A nanobody against a Litoribacter N-acetyltransferase

The surface covered by this nanobody comprises the target's N-terminal strand, one face of a helix and part of the C-terminal tail. It offers exposed backbone and hydrophobic side chains among lysines and glutamates. The target is an N-acetyltransferase from Litoribacter, possibly a single domain of it. All structures and binding outcomes described here are computed, and none has been measured.

Target sequence: MEAITFKRNLDQSNSSIVAVEQEKEVGRIEFSLQSSKLTINHTEVSPEKRGGELAKTLVFKTKELSEEKNIGIESNCPYAKKVLQKEKE

Starting nanobody: QVQLVETGGGLVQAGGSLRLSCAASGNISRIIRMGWYRQAPGKQRELVAAIYRGNILEYADSVQGRFTISRDNAKNAVYLQMNSLTPEDTAVYFCNAYRMIYAPGGGSVHYWGQGTQVTVSS

Co-folded model of the target and the binder:
């Protein structure tokens, strides 16, 4: 199990949440913030993190942010779109 | 619903250690993250540590290297081992569970324990 810090960079169309492990970026999710919505544009993890839960966790962190701001969330990134639509009962 | 029961708080001298426990019961199948927040007087509640489904561990910068989160899946419990405590760690610590809900019109839900006081004296 690896300890991760998630860091937010909130700058309108150039926003991101970055996953850092031992001072190394191991994943990121990029999005734009507008007054009524958050739009995910890109989701990426390092090769050694593929097939695990980090990419999905980045999507969850971004959804949590949209809920804190009381705005909607959508995605231009196919992976994140699938994650946001996939959670069925 | 989800019930969270915290134990392990108390008074300890600086440099000491405490271990917090949180047991979850109820409808827990959709919990994606469990963890600990803390709130000191006059400050906002802040995330301390969390463990996600898939064993991703998250820590606040201020506790990295001193605190360790772990879980026991058989007991649906999470633990926070707090070492090298300082007076700045004094706060009420709350167990938290986060459930994501995707349904149209539905929002994700935080569940909270009642909190346990941790006091670190110099």

Numbering runs sequentially along each chain, without an antibody scheme. In the starting model, the binder's CDR2 pairs with the target's strand, while CDR1 and CDR3 mainly meet the helix. Each round mutates the best binder so far, called the reference, and is judged against it.

When introduced in the first round, Glu58→Ile and Ser108→His are predicted to impair binding severely. In CDR2, Glu58 lies against the target's Phe6 and forms a salt bridge with its Lys61, while Ser108 in CDR3 hydrogen-bonds to the target's Glu67. Isoleucine cannot supply the charge, and histidine is bulkier than serine. The variant cannot be placed reliably, so either change may be responsible, and neither is kept.

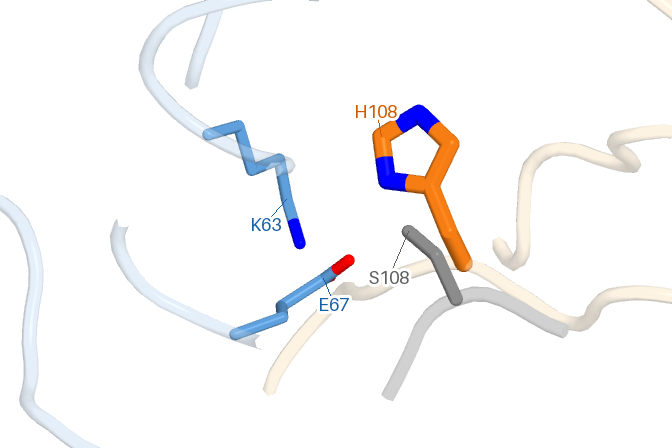
Ser108→His laid onto the earlier pose near target Lys63 and Glu67, with the old side chain gray, the new one orange and target residues blue. In every panel, a dashed line is a polar contact in that particular model; the discussion ignores those that don't recur across predictions.

Once Arg30→Asn and Glu58→Ile are adopted, the binder is expected to hold the target far more loosely. Arg30, in CDR1, only grazes the target's tail. No dependable pose emerges, and the mutation shared with the previous round casts suspicion on the loss of Glu58.

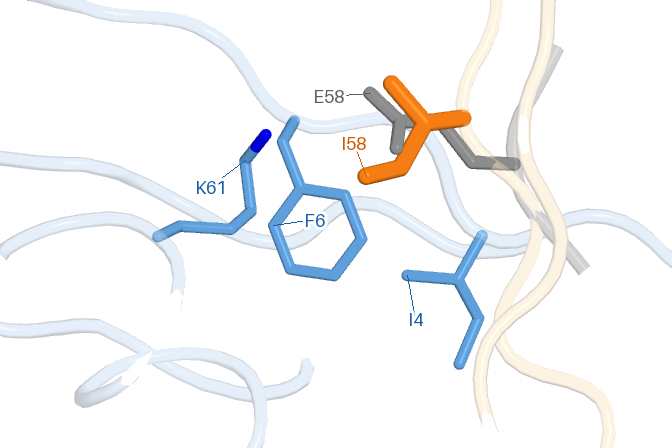
Glu58→Ile with target Ile4, Phe6 and Lys61.

With Arg53→Asn and Ile56→Lys, both in CDR2, the modelled complex seems much more loosely bound. Arg53 merely brushes the target's Glu53, but Ile56 nestles between strand and helix, against the target's Ile4, Glu53 and Leu54. A charge could be costly in this partly hydrophobic recess, although the uncertain structure cannot confirm it.

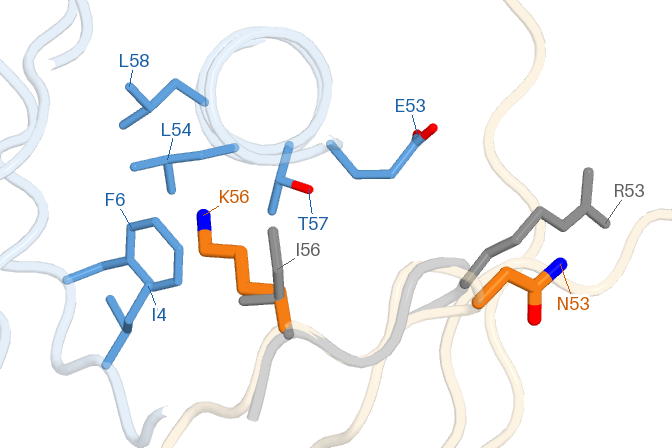
Ile56→Lys and Arg53→Asn laid onto the earlier pose near target Ile4, Glu53 and Leu54.

Introducing Asn55→Gln and Ile56→Phe sharply impairs predicted binding. Asn55 rests against the target's Met1, and glutamine lengthens it. Phenylalanine keeps position 56 hydrophobic, but its ring may fit the recess poorly. The model settles on no clear arrangement, and the starting design remains the reference.

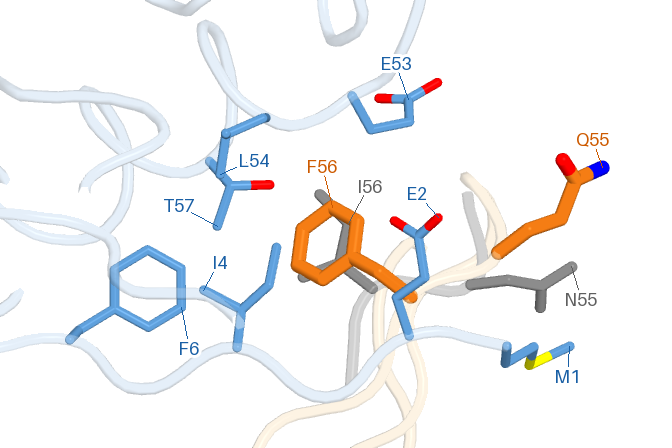
Ile56→Phe and Asn55→Gln with target Met1, Ile4, Glu53 and Leu54.

Once Tyr52→Trp and Ile101→Leu are in place, the binder is predicted to bind more tightly. Tyr52 in CDR2 contacts the target's Thr57, whereas tryptophan extends along the helix to Phe60 and Lys61 as well. Its broad ring suits both an aromatic neighbour and the aliphatic stem of a lysine. In CDR3, Ile101 skims the target's Lys63, and leucine makes no lasting contact. Tryptophan is thus the likelier contributor, though it is not isolated. Both mutations enter the reference.

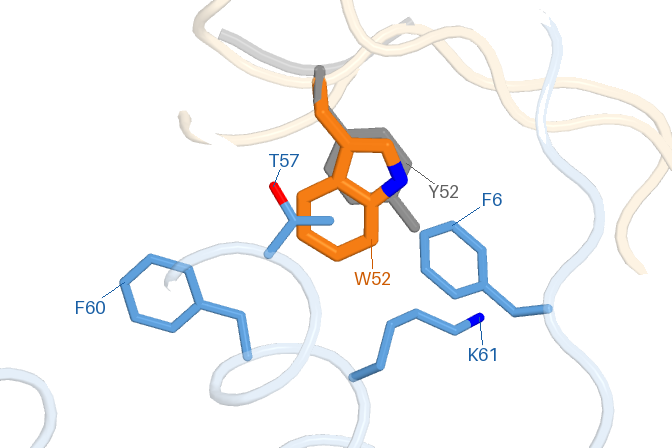
Tyr52→Trp with target Thr57, Phe60 and Lys61.

With Ile32→Pro and Trp52→Gly, the complex seems far weaker in the prediction. Ile32 in CDR1 and Trp52 both lean on the target's Phe60. Glycine removes the ring entirely and proline constrains the loop, so this hydrophobic patch probably loses its cover. No trustworthy pose is found.

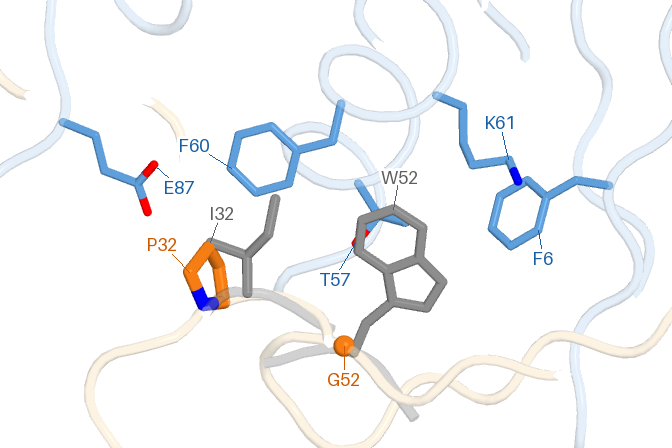
Trp52→Gly and Ile32→Pro with target Thr57, Phe60 and Lys61.

When introduced together, Arg30→Gln and Pro104→Gly improve predicted binding. Arg30 gives up a glancing contact with the target's Lys86, and neither residue at position 104 in CDR3 engages the target steadily. The binder's Tyr59 even loses its backbone hydrogen bond to the target's Ile4. These contacts do not explain the gain, though glycine may free CDR3 to adjust. The pair is carried forward.

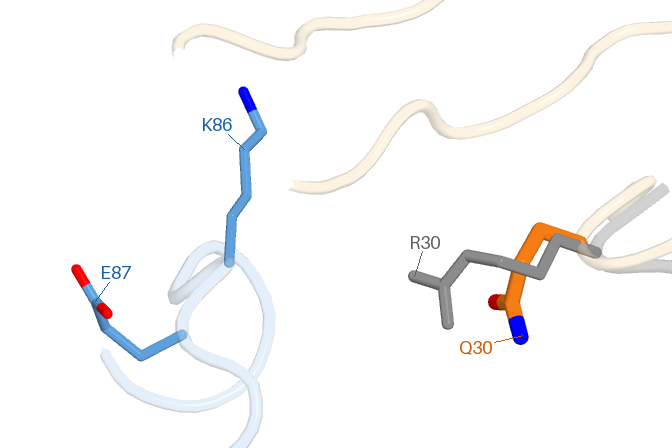
Arg30→Gln with target Lys86 and Glu87.

Once Ile56→Tyr and Leu57→Lys are adopted, computed binding becomes much looser. In the reference, Leu57 lies over the target's Met1 and Glu2, and its backbone pairs with Glu2 and Ile4. A large ring in the recess and a charge beside it may disturb this pairing, but the variant's position is too uncertain to tell.

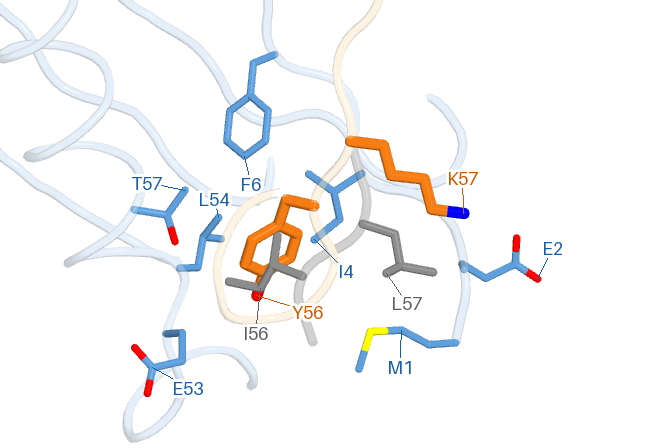
Ile56→Tyr and Leu57→Lys with target Met1, Glu2, Ile4 and Leu54.

With Ile32→Leu and Glu58→Gln, the modelled complex seems far more loosely bound. Leucine still meets the target's Phe60, and glutamine still meets its Phe6, but the salt bridge to Lys61 becomes a neutral hydrogen bond. The binder's Leu57 also loses its hold on the target's Glu2, and new contacts with the target's Ala3, Glu53 and Lys88 do not compensate. Since glutamine preserves glutamate's shape, the result suggests that charge matters, although Leu32 may share the cost.

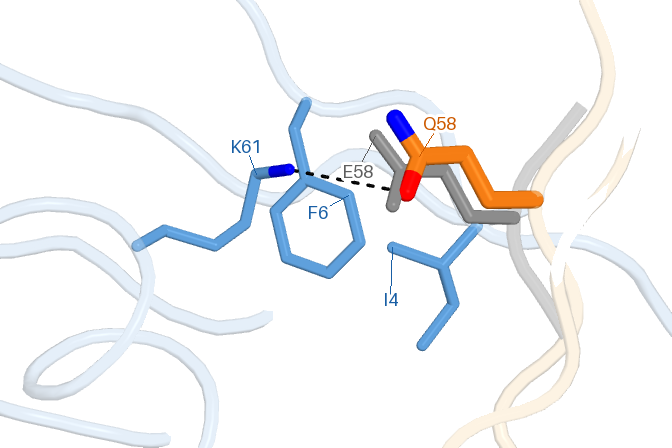
Glu58→Gln with target Ile4, Phe6 and Lys61.

Introducing Ile32→Phe and Ser108→Pro is predicted to impair binding. Phenylalanine retains the target's Phe60 and reaches its Lys56 too, but proline has neither a hydroxyl nor a backbone NH, and the hydrogen bond to the target's Glu67 disappears. The added surface may be worth less than that bond, and the reference stands.

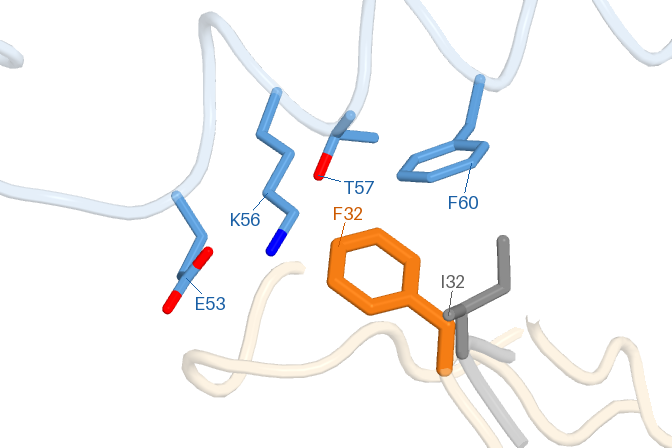
Ile32→Phe with target Lys56 and Phe60.

Once Glu58→Met is adopted alone, the binder is expected to bind far more loosely. Methionine could in principle lie against the target's Phe6, but it offers no charge to Lys61, and no reliable pose results. This single mutation isolates the importance of Glu58, most plausibly through its salt bridge.

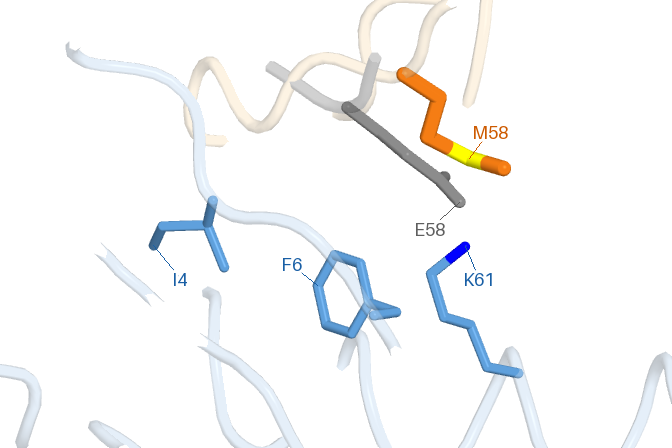
Glu58→Met with target Ile4, Phe6 and Lys61.

With Ile56→Leu and Leu57→Ile, the predicted complex seems more loosely bound. Leu56 keeps the target's Ile4 and Leu54 and exchanges its Glu53 for Phe6 and Thr57. Ile57 keeps the backbone bond to the target's Ile4 but loses Met1 and Glu2, while the binder's Tyr59 regains its own bond to Ile4. Only branching changes, so the strand edge appears sensitive to shape. The exchange is not retained.

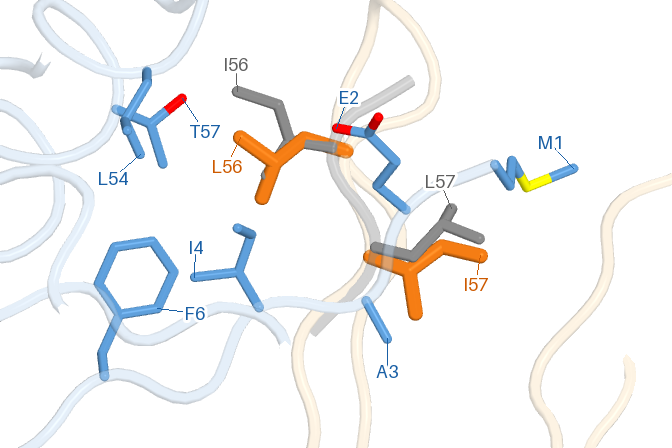
Ile56→Leu and Leu57→Ile with target Met1, Glu2, Ile4, Phe6, Leu54 and Thr57.

When introduced into CDR3, Tyr98→His and Gly106→Ser greatly impair computed binding. Tyr98 lies along the target's Glu64 and hydrogen-bonds to its Glu67, whereas the shorter histidine contacts and bonds to Glu64 alone. Serine loses Gly106's faint contact with the target's Lys86 and may restrict the loop. These modest shifts do not fully explain so large a decline.

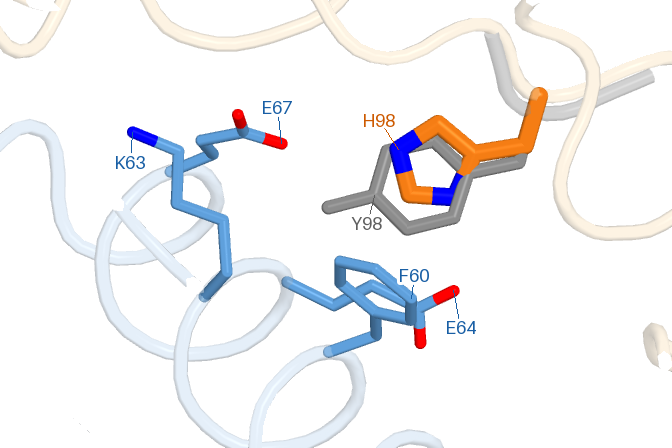
Tyr98→His with target Phe60, Glu64 and Glu67.

Once Glu58→Leu and Tyr102→Phe are in place, predicted binding is again far looser. Tyr102 in CDR3 only just reaches the target's Lys86, while leucine removes the charge facing its Lys61. The pose is unresolved, but given the methionine result, position 58 is the likelier cause.

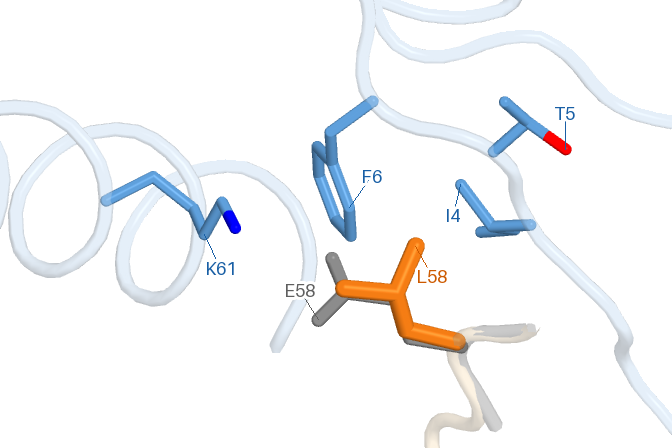
Glu58→Leu laid onto the earlier pose near target Phe6 and Lys61.

With Ile56→Ser and Ser108→Arg, the modelled complex seems much less tightly bound. Serine would leave the recess by the target's Ile4 and Leu54 underfilled. Arginine might complement the target's Glu67, but it is far longer than the serine that bonds there. Without a credible structure, the two effects cannot be separated.

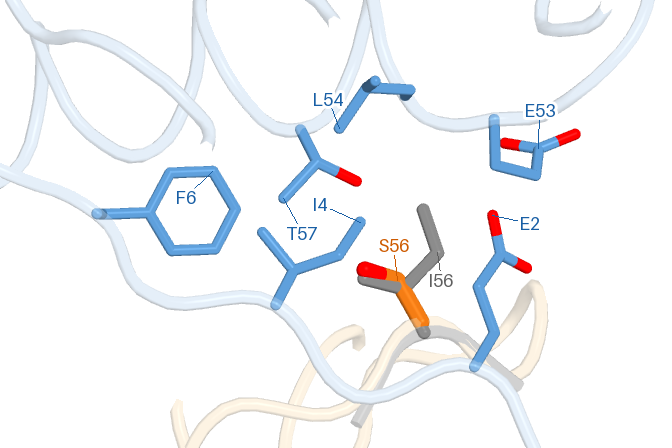
Ile56→Ser laid onto the earlier pose near target Ile4, Glu53 and Leu54.

Introducing Gln30→Arg, which restores the starting residue, improves predicted binding. Neither side chain contacts the target steadily. Elsewhere, the binder's Gly106 gains a backbone hydrogen bond to the target's Gln85, and its Tyr98 loses the bond to the target's Glu67. The benefit seems indirect, perhaps reflecting attraction to an acidic target. This variant becomes the reference. It differs from the one obtained in the fifth round only by Pro104→Gly, so the gain between those two can be credited to the glycine.

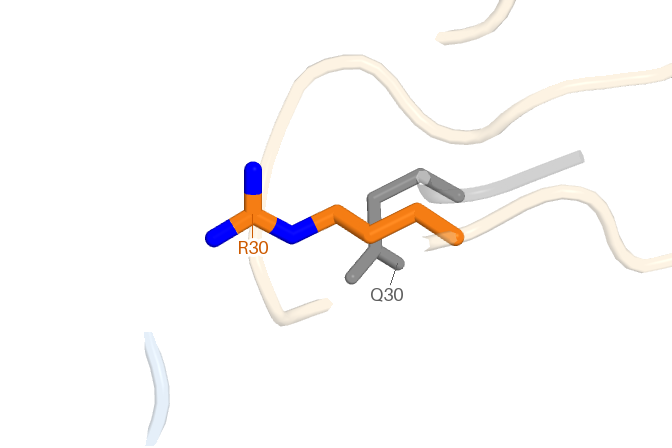
Gln30→Arg, with no target residue close enough to be drawn.

Once Ile56→His and Leu57→Tyr are adopted, the binder is predicted to bind far more loosely. Ile56 now touches the target's Glu2 as well as Ile4, Glu53 and Leu54, while Leu57 still pairs with the strand. Flat, more polar rings presumably fit here less well than aliphatic chains, though no placement is certain enough to show it.

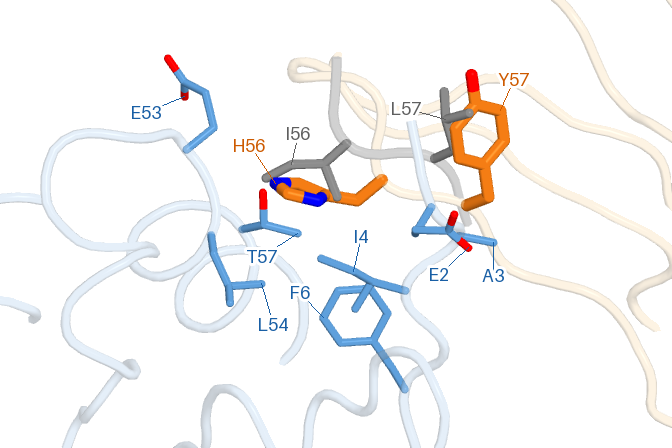
Ile56→His and Leu57→Tyr with target Glu2, Ile4, Glu53 and Leu54.

With Trp52→Thr and Ala103→Asp, the computed complex seems far weaker. Threonine is too small to span the target's Thr57, Phe60 and Lys61 as tryptophan does. Ala103 in CDR3 lies at the fringe of the target's Lys86 and Lys88, where an acid might be welcome, yet no convincing pose forms. The result agrees with a need for a large side chain at position 52.

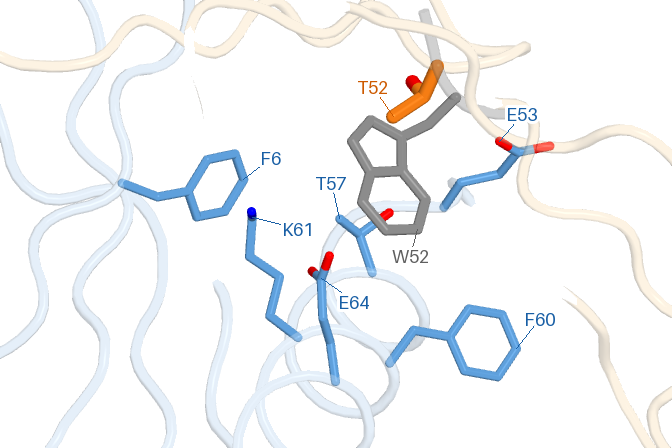
Trp52→Thr with target Thr57, Phe60 and Lys61.

When introduced into CDR2, Gly54→Tyr and Glu58→Trp severely impair predicted binding. Gly54 makes only passing contact with the target's Glu53, and tyrosine could strain the turn. Tryptophan cannot replace the salt bridge to the target's Lys61. The binder's placement is left unclear, and the reference is unchanged.

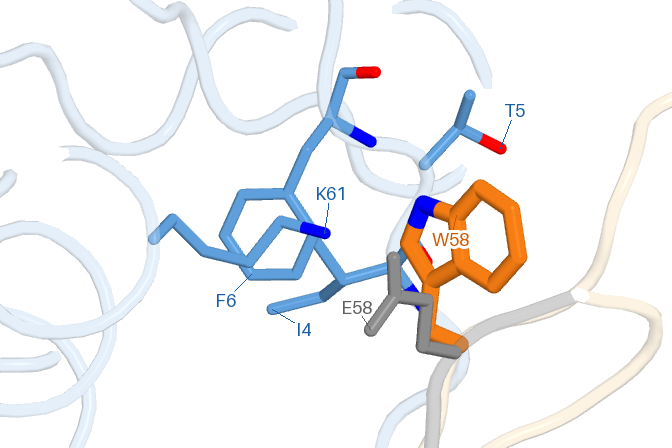
Glu58→Trp laid onto the earlier pose near target Phe6 and Lys61.

The best design overall comes from the sixteenth round and carries Tyr52→Trp, Ile101→Leu and Pro104→Gly. It is predicted to bind far better than the start, with a moderately confident interface.

Final nanobody: QVQLVETGGGLVQAGGSLRLSCAASGNISRIIRMGWYRQAPGKQRELVAAIWRGNILEYADSVQGRFTISRDNAKNAVYLQMNSLTPEDTAVYFCNAYRMLYAGGGGSVHYWGQGTQVTVSS

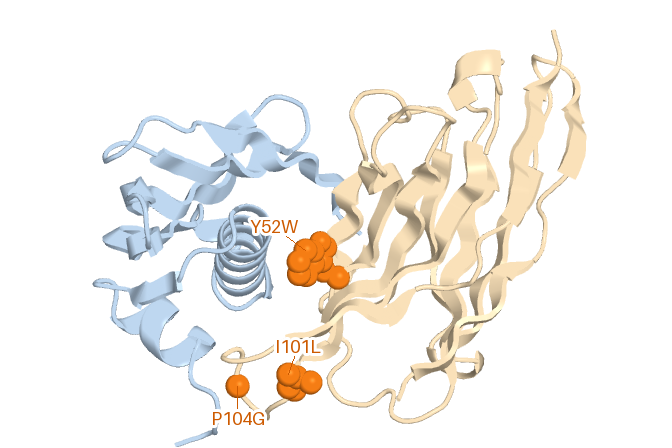
The final complex, with the target pale blue, the binder pale orange and the side chains that differ from the start as orange spheres.

Against this target, the predictions favor a binder whose CDR2 bridges strand and helix. The clearest requirement is Glu58, facing the target's Phe6 and Lys61, since every variant with a neutral residue there fares far worse. The recess by the target's Ile4 and Leu54 appears to prefer isoleucine at binder position 56, with Leu57 pairing along the strand. Charged, aromatic, small and rebranched replacements of Ile56 all accompany losses, although none is tested alone.

On the helix, the models favor a large aromatic at binder position 52, with Ile32 and Met100 helping to cover the target's Phe60. The binder's Arg33 forms a salt bridge with the target's Glu64, Tyr98 lies alongside that glutamate, and Ser108 hydrogen-bonds to the target's Glu67. At the tail, they favor glycine over proline at binder position 104, in a run of glycines through Gly106 that bonds to the target's backbone from Val83 to Lys86. Arginine is preferred to glutamine at binder position 30. The changes to avoid are neutralizing position 58, shrinking position 52 and reshaping positions 56 and 57.